# Minibinder variants against a Clostridium ATP-cone protein

The target is an ATP-cone domain-containing protein from Clostridium.

Target sequence: MNIIKKTGRIEEFQTSKIRQSLLSASQEATEPLSDAELKLIEKEINNILSKLNKTETSSYEVFAICLNVLKELGFKAICKSYLEGSISF

Starting binder: NEEEEVVEGAALNLSKEELDKIMQMLLNMAEDIVNGAMAKDLSKAEKISTLKQLVLVAEFVVEVGGVRSEKAEKRLERIKAIYAKAQ

Predicted starting complex, target first:
């Protein structure tokens, strides 16, 4: 699966970047994710992406999916940190 | 409205400034999807899918941000209008 960046550049999608973003947000929230919680979040994100049934996604779509999964699983402090980290850019 | 309202169980505990900045960021993303550099590389289906997700995020942030802002509500409506037009 490929990901389209905001510059229009197309890259191969790397799930490790999702994991890095989740870990950074959890550290910022001082609410570290357990290995089981991390796996659950990643599984839900991958499930949503696979249901799109397409070979491409956008960086904004991945961002929104991550946040919606965090919201649905009840990780509110991490949601805040994830949103706040995104404004800094 | 300048009064802050605490919403039980909500609570991202955003300041009004933080809420407004987040909503502007989400609006900028929605505009980029339809008019930005990536727009030429996105199919109509991908634009609709991404905009739907952005609307859900924007509604969540306004609902549970813990503060009310007219600017944020207007930005939410703008994001929803972009989604409606893309469909």
């Amino acid at each position: 699966m490929n990901i389209i960046k905001k510059t229009g550049r197309i890259e191969e999608f790397q799930t490790s970047k999702i994991r890095q973003s989740l870990l950074s947000a959890s550290q910022e929230a001082t609410e570290p994710l357990s290995d089981a919680e991390l796996k659950l979040i990643e599984k839900e994100i991958n499930n949503i992406l696979s249901k799109l049934n397409k070979t491409e996604t956008s960086s904004y779509e991945v961002f929104a999916i991550c946040l919606n999964v965090l919201k649905e699983l009840g990780f509110k402090a991490i949601c805040k940190s994830y949103l706040e980290g995104s404004i800094s850019f | 409205n300048e009064e802050e309202e605490v919403v039980e169980g909500a609570a991202l505990n955003l300041s009004k400034e933080e809420l407004d900045k987040i909503m502007q960021m989400l609006l900028n993303m929605a505009e980029d999807i339809v008019n930005g550099a990536m727009a030429k590389d996105l199919s109509k289906a991908e634009k609709i899918s991404t905009l739907k997700q952005l609307v859900l995020v924007a509604e969540f942030v306004v609902e549970v941000g813990g503060v009310r802002s007219e600017k944020a509500e207007k930005r939410l409506e703008r994001i929803k209008a972009i989604y409606a037009k893309a469909q």

Every structure and outcome here comes from computational prediction rather than measurement.

## 1. T50K

The starting binder is the first reference, the design to beat. What does T50K, in its third helix, do?

Prediction: Computed binding goes down, and the reference stays. The binder's Thr50 hydrogen-bonds to target Ser58 and rests against Tyr60 and Glu61. A long lysine probably fits this spot poorly despite the nearby acid, but the variant cannot be placed reliably, so its contacts are unknown.

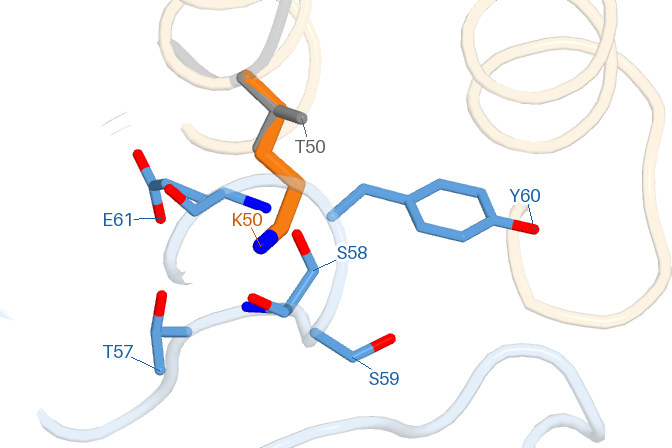
T50K laid onto the reference pose near target Thr57 to Glu61, with the old side chain gray, the new one orange and target residues blue. Dashes in these pictures mark polar contacts in a single prediction; only those that persist from model to model count as bonds in the text.

## 2. A10G

How does A10G, in the binder's first loop, compare?

Prediction: Computed binding hardly moves, so alanine stays. Ala10 has no lasting contact with the target, and glycine only grazes target Lys76.

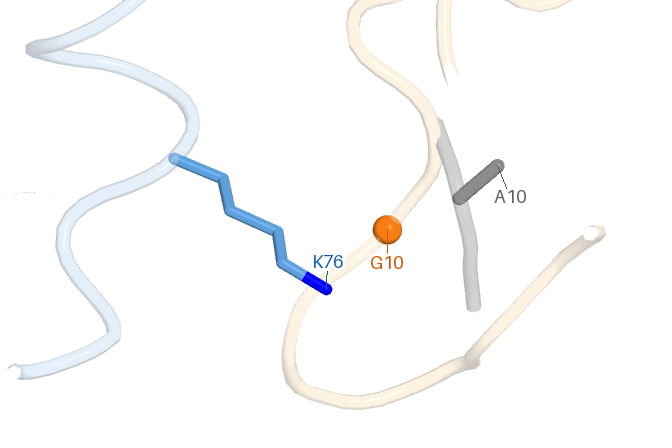
A10G beside target Lys76.

## 3. D41R

What follows when D41R reverses a charge in the loop before the binder's third helix?

Prediction: Predicted binding is far stronger, and this variant becomes the reference. Asp41 touches target Ile4, whereas arginine also reaches Ile10 and hydrogen-bonds to the Gly8 backbone. Fuller coverage of these strand residues may explain the gain.

Elsewhere, binder Met25 and Leu26 meet target Phe63, and binder Glu46 no longer sits near the like charge of target Glu61. Binder Ser49 and Thr50 lose hydrogen bonds.

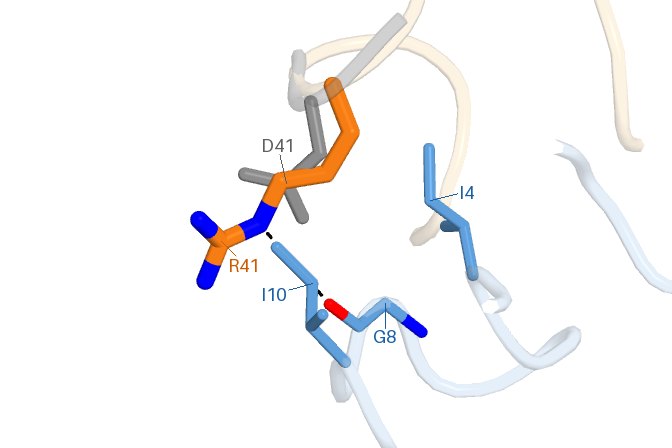
D41R with target Ile4, Gly8 and Ile10.

## 4. D32A

What is the effect of D32A in the binder's second helix?

Prediction: Predicted affinity is about the same, and the edit is set aside. Alanine still lies against target Tyr60 but cannot hydrogen-bond to it as Asp32 does. A salt bridge from binder Glu18 to target Lys80 also disappears. Neither polar contact seems essential.

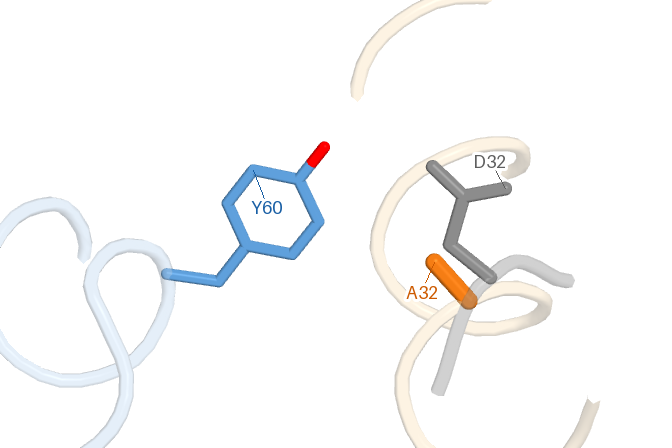
D32A against target Tyr60.

## 5. L76F

How does L76F, in the binder's fourth helix, fare?

Prediction: Computed binding holds steady, leaving the reference in place. Neither leucine nor phenylalanine consistently touches the target from here.

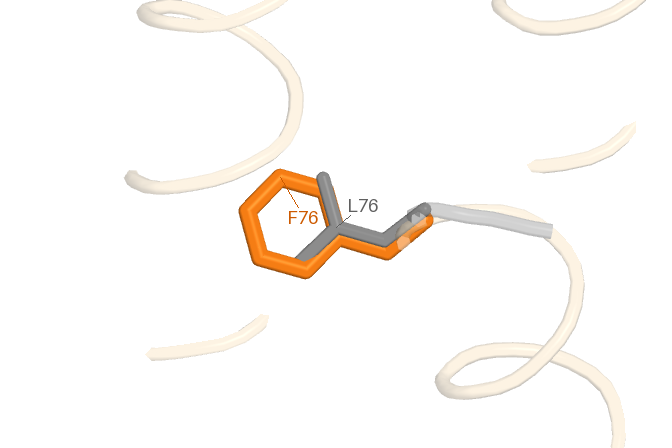
L76F, with no target residue near enough to draw.

## 6. F60Q

What happens when F60Q replaces a ring with an amide in the binder's third helix?

Prediction: Predicted affinity falls sharply, so Phe60 stays. Both side chains lie against target Lys71, and glutamine even adds a hydrogen bond to it. That apparently cannot replace a broad aromatic face against the lysine's hydrocarbon stem. Binder Gln53 and Leu54 also lose contact with target Ala64 and Phe63, respectively, while binder Glu46 comes near the like-charged target Glu56.

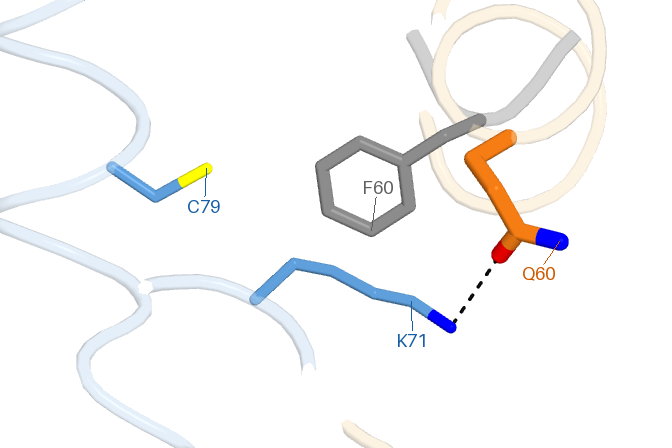
F60Q with target Lys71 and Cys79.

## 7. N13D

What does N13D do in the binder's first loop?

Prediction: There is little change in computed binding, and Asn13 is retained. Either residue hydrogen-bonds to target Lys80 through its backbone, which probably makes the side chain secondary. Binder Glu18 again loses its salt bridge to that lysine without evident cost.

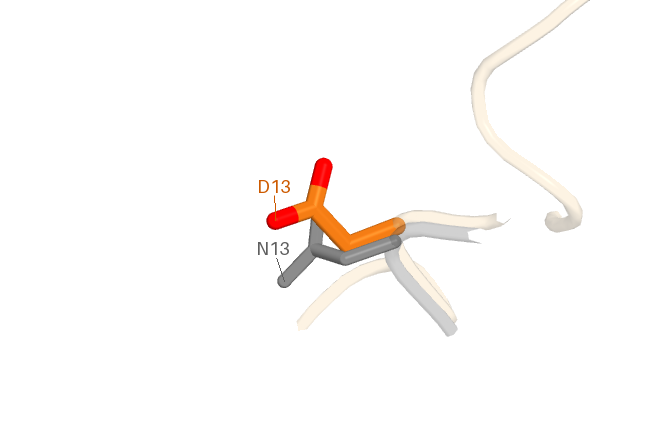
N13D, with no target residue close enough to show.

## 8. E46T

How does E46T, early in the binder's third helix, affect the complex?

Prediction: Computed binding goes up by a large margin, giving a new reference. Glu46 only brushes target Lys54. Threonine hydrogen-bonds to target Asn53 and Glu56 and nestles against Glu56 and Thr57. A small, neutral hydroxyl side chain plausibly suits this acidic neighbourhood better than another carboxylate.

Nearby, binder Ser43 gains hydrogen bonds to target Glu56, and binder Leu42 meets target Ile4. Some contacts lapse, including the bond from binder Arg41 to target Gly8.

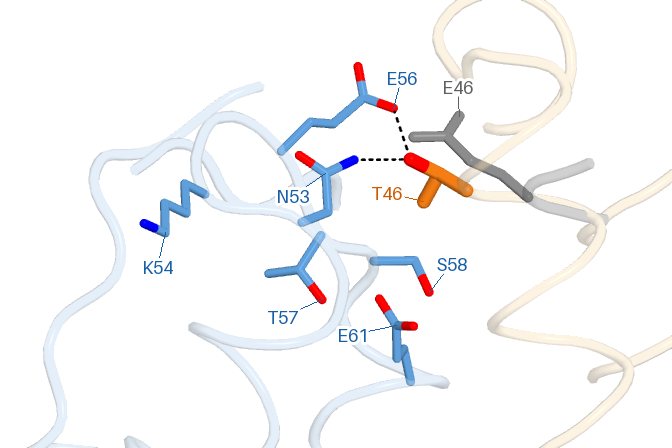
E46T among target Asn53, Lys54, Glu56, Thr57, Ser58 and Glu61.

## 9. L26E+S43T

What comes of L26E+S43T, in the binder's second helix and the following loop?

Prediction: Predicted affinity stays roughly level, and neither edit is kept. Binder position 26 trades packing against target Phe63 for a glancing contact with Leu83. Binder Thr43 preserves serine's hydrogen bonds to target Glu56 and adds packing there. The edits could each be neutral or could offset one another.

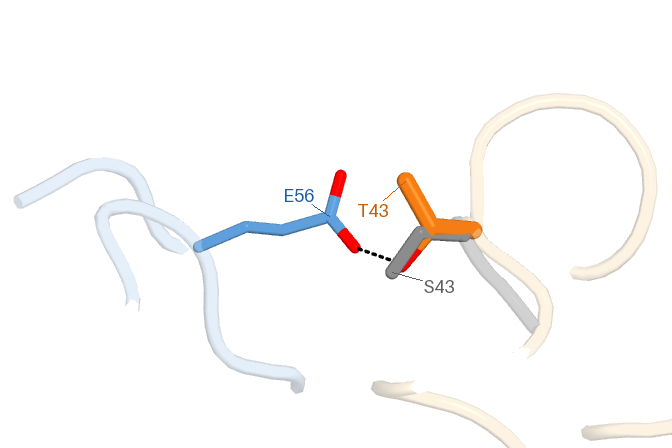
S43T beside target Glu56.

## 10. M38Q

How does M38Q, in the loop before the binder's third helix, compare?

Prediction: Predicted binding is much as before, so the reference stands. Met38 spreads across target Ile4, Lys5, Lys6 and Tyr60. Of these, glutamine keeps only Tyr60, but it hydrogen-bonds to target Ser58 as binder Thr50 stops doing so. New contacts elsewhere, including binder Leu12 with target Lys76 and Lys80, may compensate.

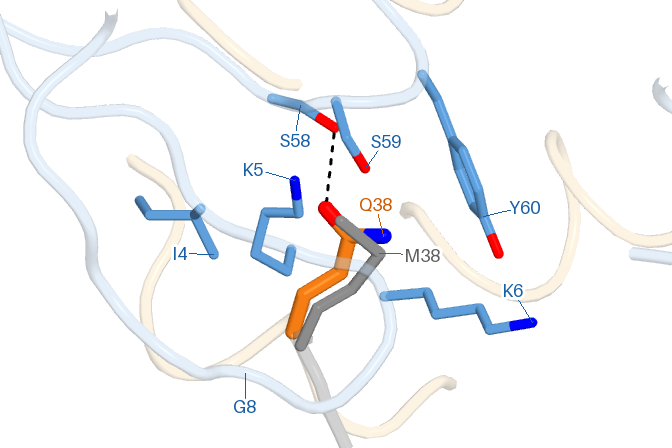
M38Q with target Ile4, Lys5, Lys6, Ser58 and Tyr60.

## 11. L14F+V64I

What results from L14F+V64I, in the binder's first loop and third helix?

Prediction: Predicted affinity rises, and both edits enter the reference. Binder Leu14 touches target Lys80, while phenylalanine also covers Leu83 and Glu84. Binder Ile64 reaches target Lys76, where valine has no stable contact. Binder Leu12 also engages target Lys76 and Lys80. The larger nonpolar groups probably cover this helical surface better, though neither edit can be credited alone.

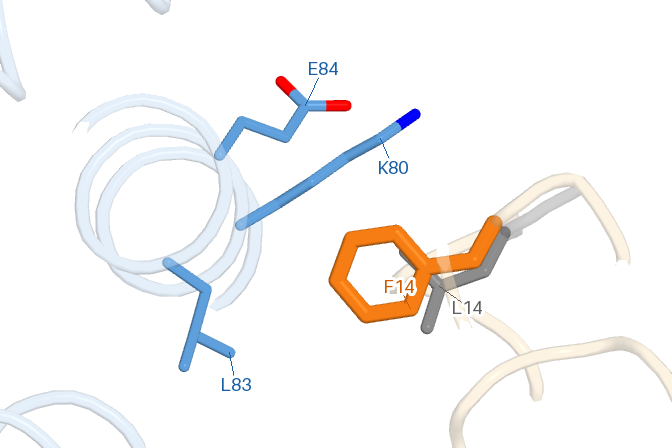
L14F against target Lys80, Leu83 and Glu84.

## 12. E8S+R41V

What do the binder loop edits E8S+R41V do together?

Prediction: Computed binding is essentially unchanged, and neither is carried forward. Serine loses Glu8's faint contact with target Lys76. Valine, like Arg41, rests on target Ile4, Gly8 and Ile10. This suggests that the earlier gain at binder position 41 owes more to packing, or to removing aspartate, than to positive charge.

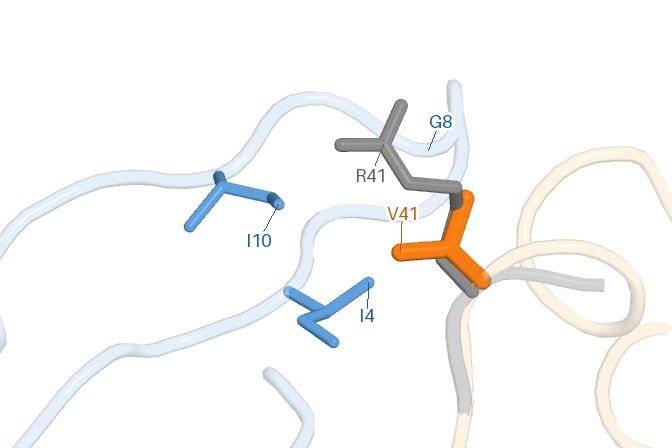
R41V with target Ile4, Gly8 and Ile10.

## 13. A37I

How does A37I, in the loop after the binder's second helix, fare?

Prediction: Predicted affinity barely shifts, so Ala37 stays. Alanine sits against target Thr7, while isoleucine merely skims Lys6, Thr7 and Gly8. Binder Met38 and Leu42 gain contact with target Ser58, to no clear benefit.

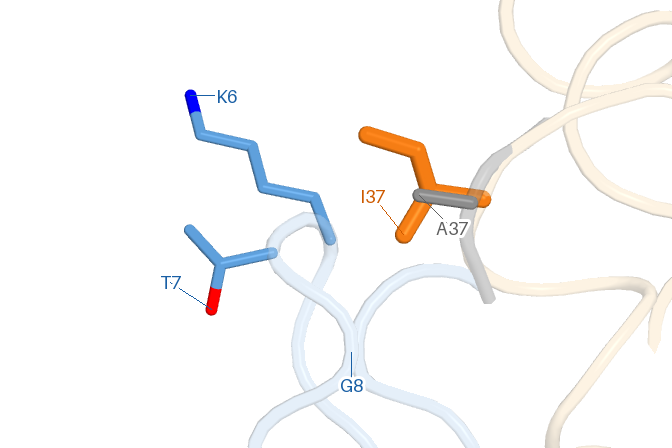
A37I near target Lys6, Thr7 and Gly8.

## 14. E8D

What happens when E8D shortens an acid in the binder's first loop?

Prediction: The reference remains, as computed binding is about equal. Glu8 scarcely reaches target Lys76 and aspartate finds no steady partner, so there seems little to lose.

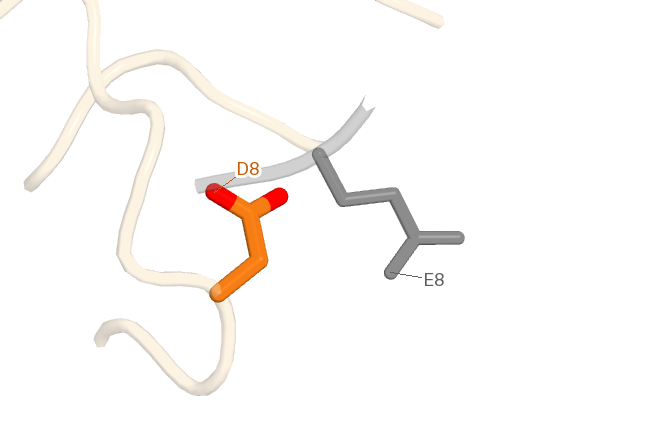
E8D, with the old binder laid onto the new pose and no target residue near enough to draw.

## 15. M38S

What follows when M38S puts a small polar residue in the loop after the binder's second helix?

Prediction: Predicted binding remains similar, and Met38 is retained. Serine keeps methionine's contact with target Lys6 but gives up Ile4, Lys5 and Tyr60. Together with M38Q, this suggests that methionine's broad contact is dispensable.

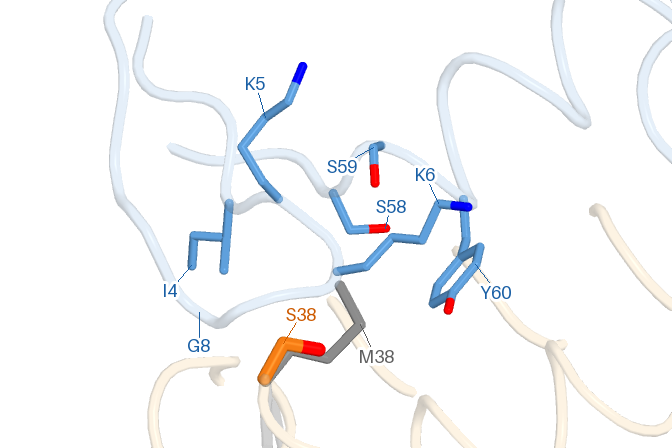
M38S with target Ile4, Lys5, Lys6, Ser58 and Tyr60.

## 16. M29W+A45D

How does M29W+A45D, in the binder's second and third helices, compare?

Prediction: Predicted binding is weaker, and both edits are dropped. Tryptophan keeps Met29's contacts with target Tyr60 and Phe63 and adds Ser86. Binder position 45 only grazes target Lys54 either way. Binder Met25 and Ser49 lose packing against target Phe63 and Leu52, respectively, and binder Gln53 loses its backbone hydrogen bond to target Asn68. The bulky ring may displace its neighbours, or the new acid may be unfavourable; this variant cannot separate the two.

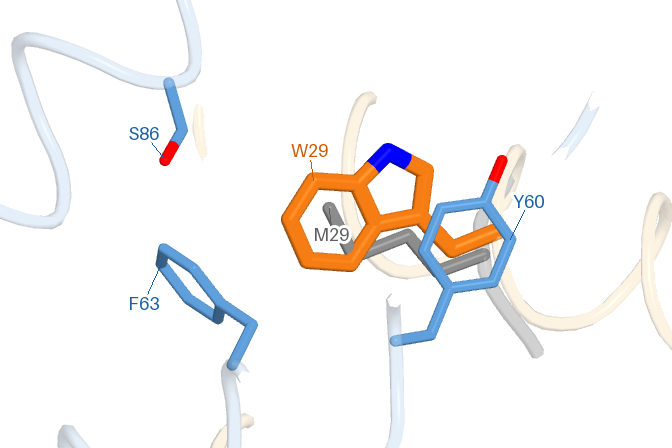
M29W among target Tyr60, Phe63 and Ser86.

## 17. E8K

What does the charge reversal E8K do in the binder's first loop?

Prediction: Computed binding shows no real change, so Glu8 stays. A backbone hydrogen bond to target Lys76 replaces glutamate's slight contact. As with serine and aspartate here, charge appears to matter little.

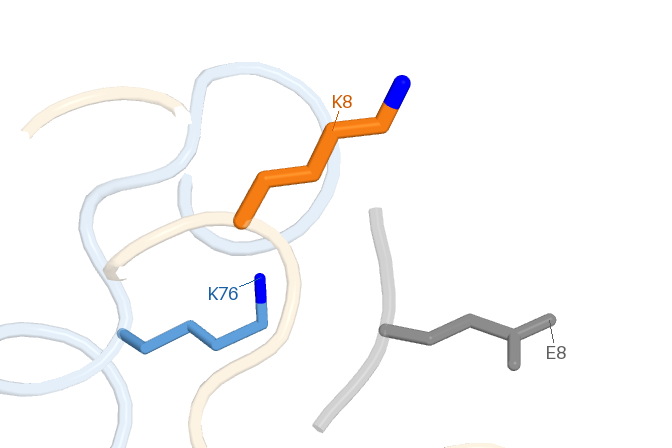
E8K near target Lys76, with the old binder laid onto the new pose.

## The resulting design

The best design overall carries L14F+D41R+E46T+V64I. Its predicted binding is far stronger than the starting binder's, and its interface is modelled with confidence.

Final binder: NEEEEVVEGAALNFSKEELDKIMQMLLNMAEDIVNGAMAKRLSKATKISTLKQLVLVAEFVVEIGGVRSEKAEKRLERIKAIYAKAQ

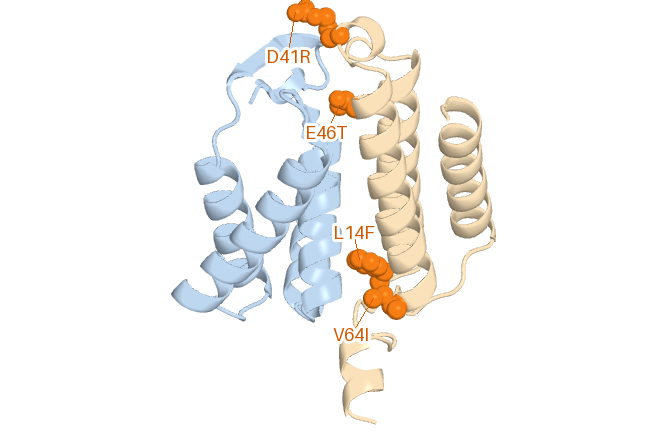
The whole final complex, with the target pale blue, the binder pale orange and the side chains changed by L14F+D41R+E46T+V64I as orange spheres.

## What this target wants from a binder

Along the target's helices, the predictions favor nonpolar packing. The clearest case is an aromatic ring at binder position 60, against target Leu67, Asn68, Lys71 and Cys79. Binder Phe14 and Ile64 are favored as a pair over target Lys76 to Glu84. Binder Ile22, Met25, Met29, Ile33 and Val57 line the target face that includes Tyr60, Phe63, Leu67, Leu83 and Ile87, though none is tested alone.

Near target Glu56, Ser58 and Glu61, the predictions favor small hydroxyl side chains: threonine at binder positions 46 and 50, and serine or threonine at 43. Binder position 41 does best covering target Ile4 and Ile10, which either arginine or valine appears to manage.

The predictions argue against aspartate at binder position 41, glutamate at 46, lysine at 50, glutamine at 60 and the combination M29W+A45D. Binder positions 8, 10, 13, 32, 37, 38 and 76 tolerate the edits tried.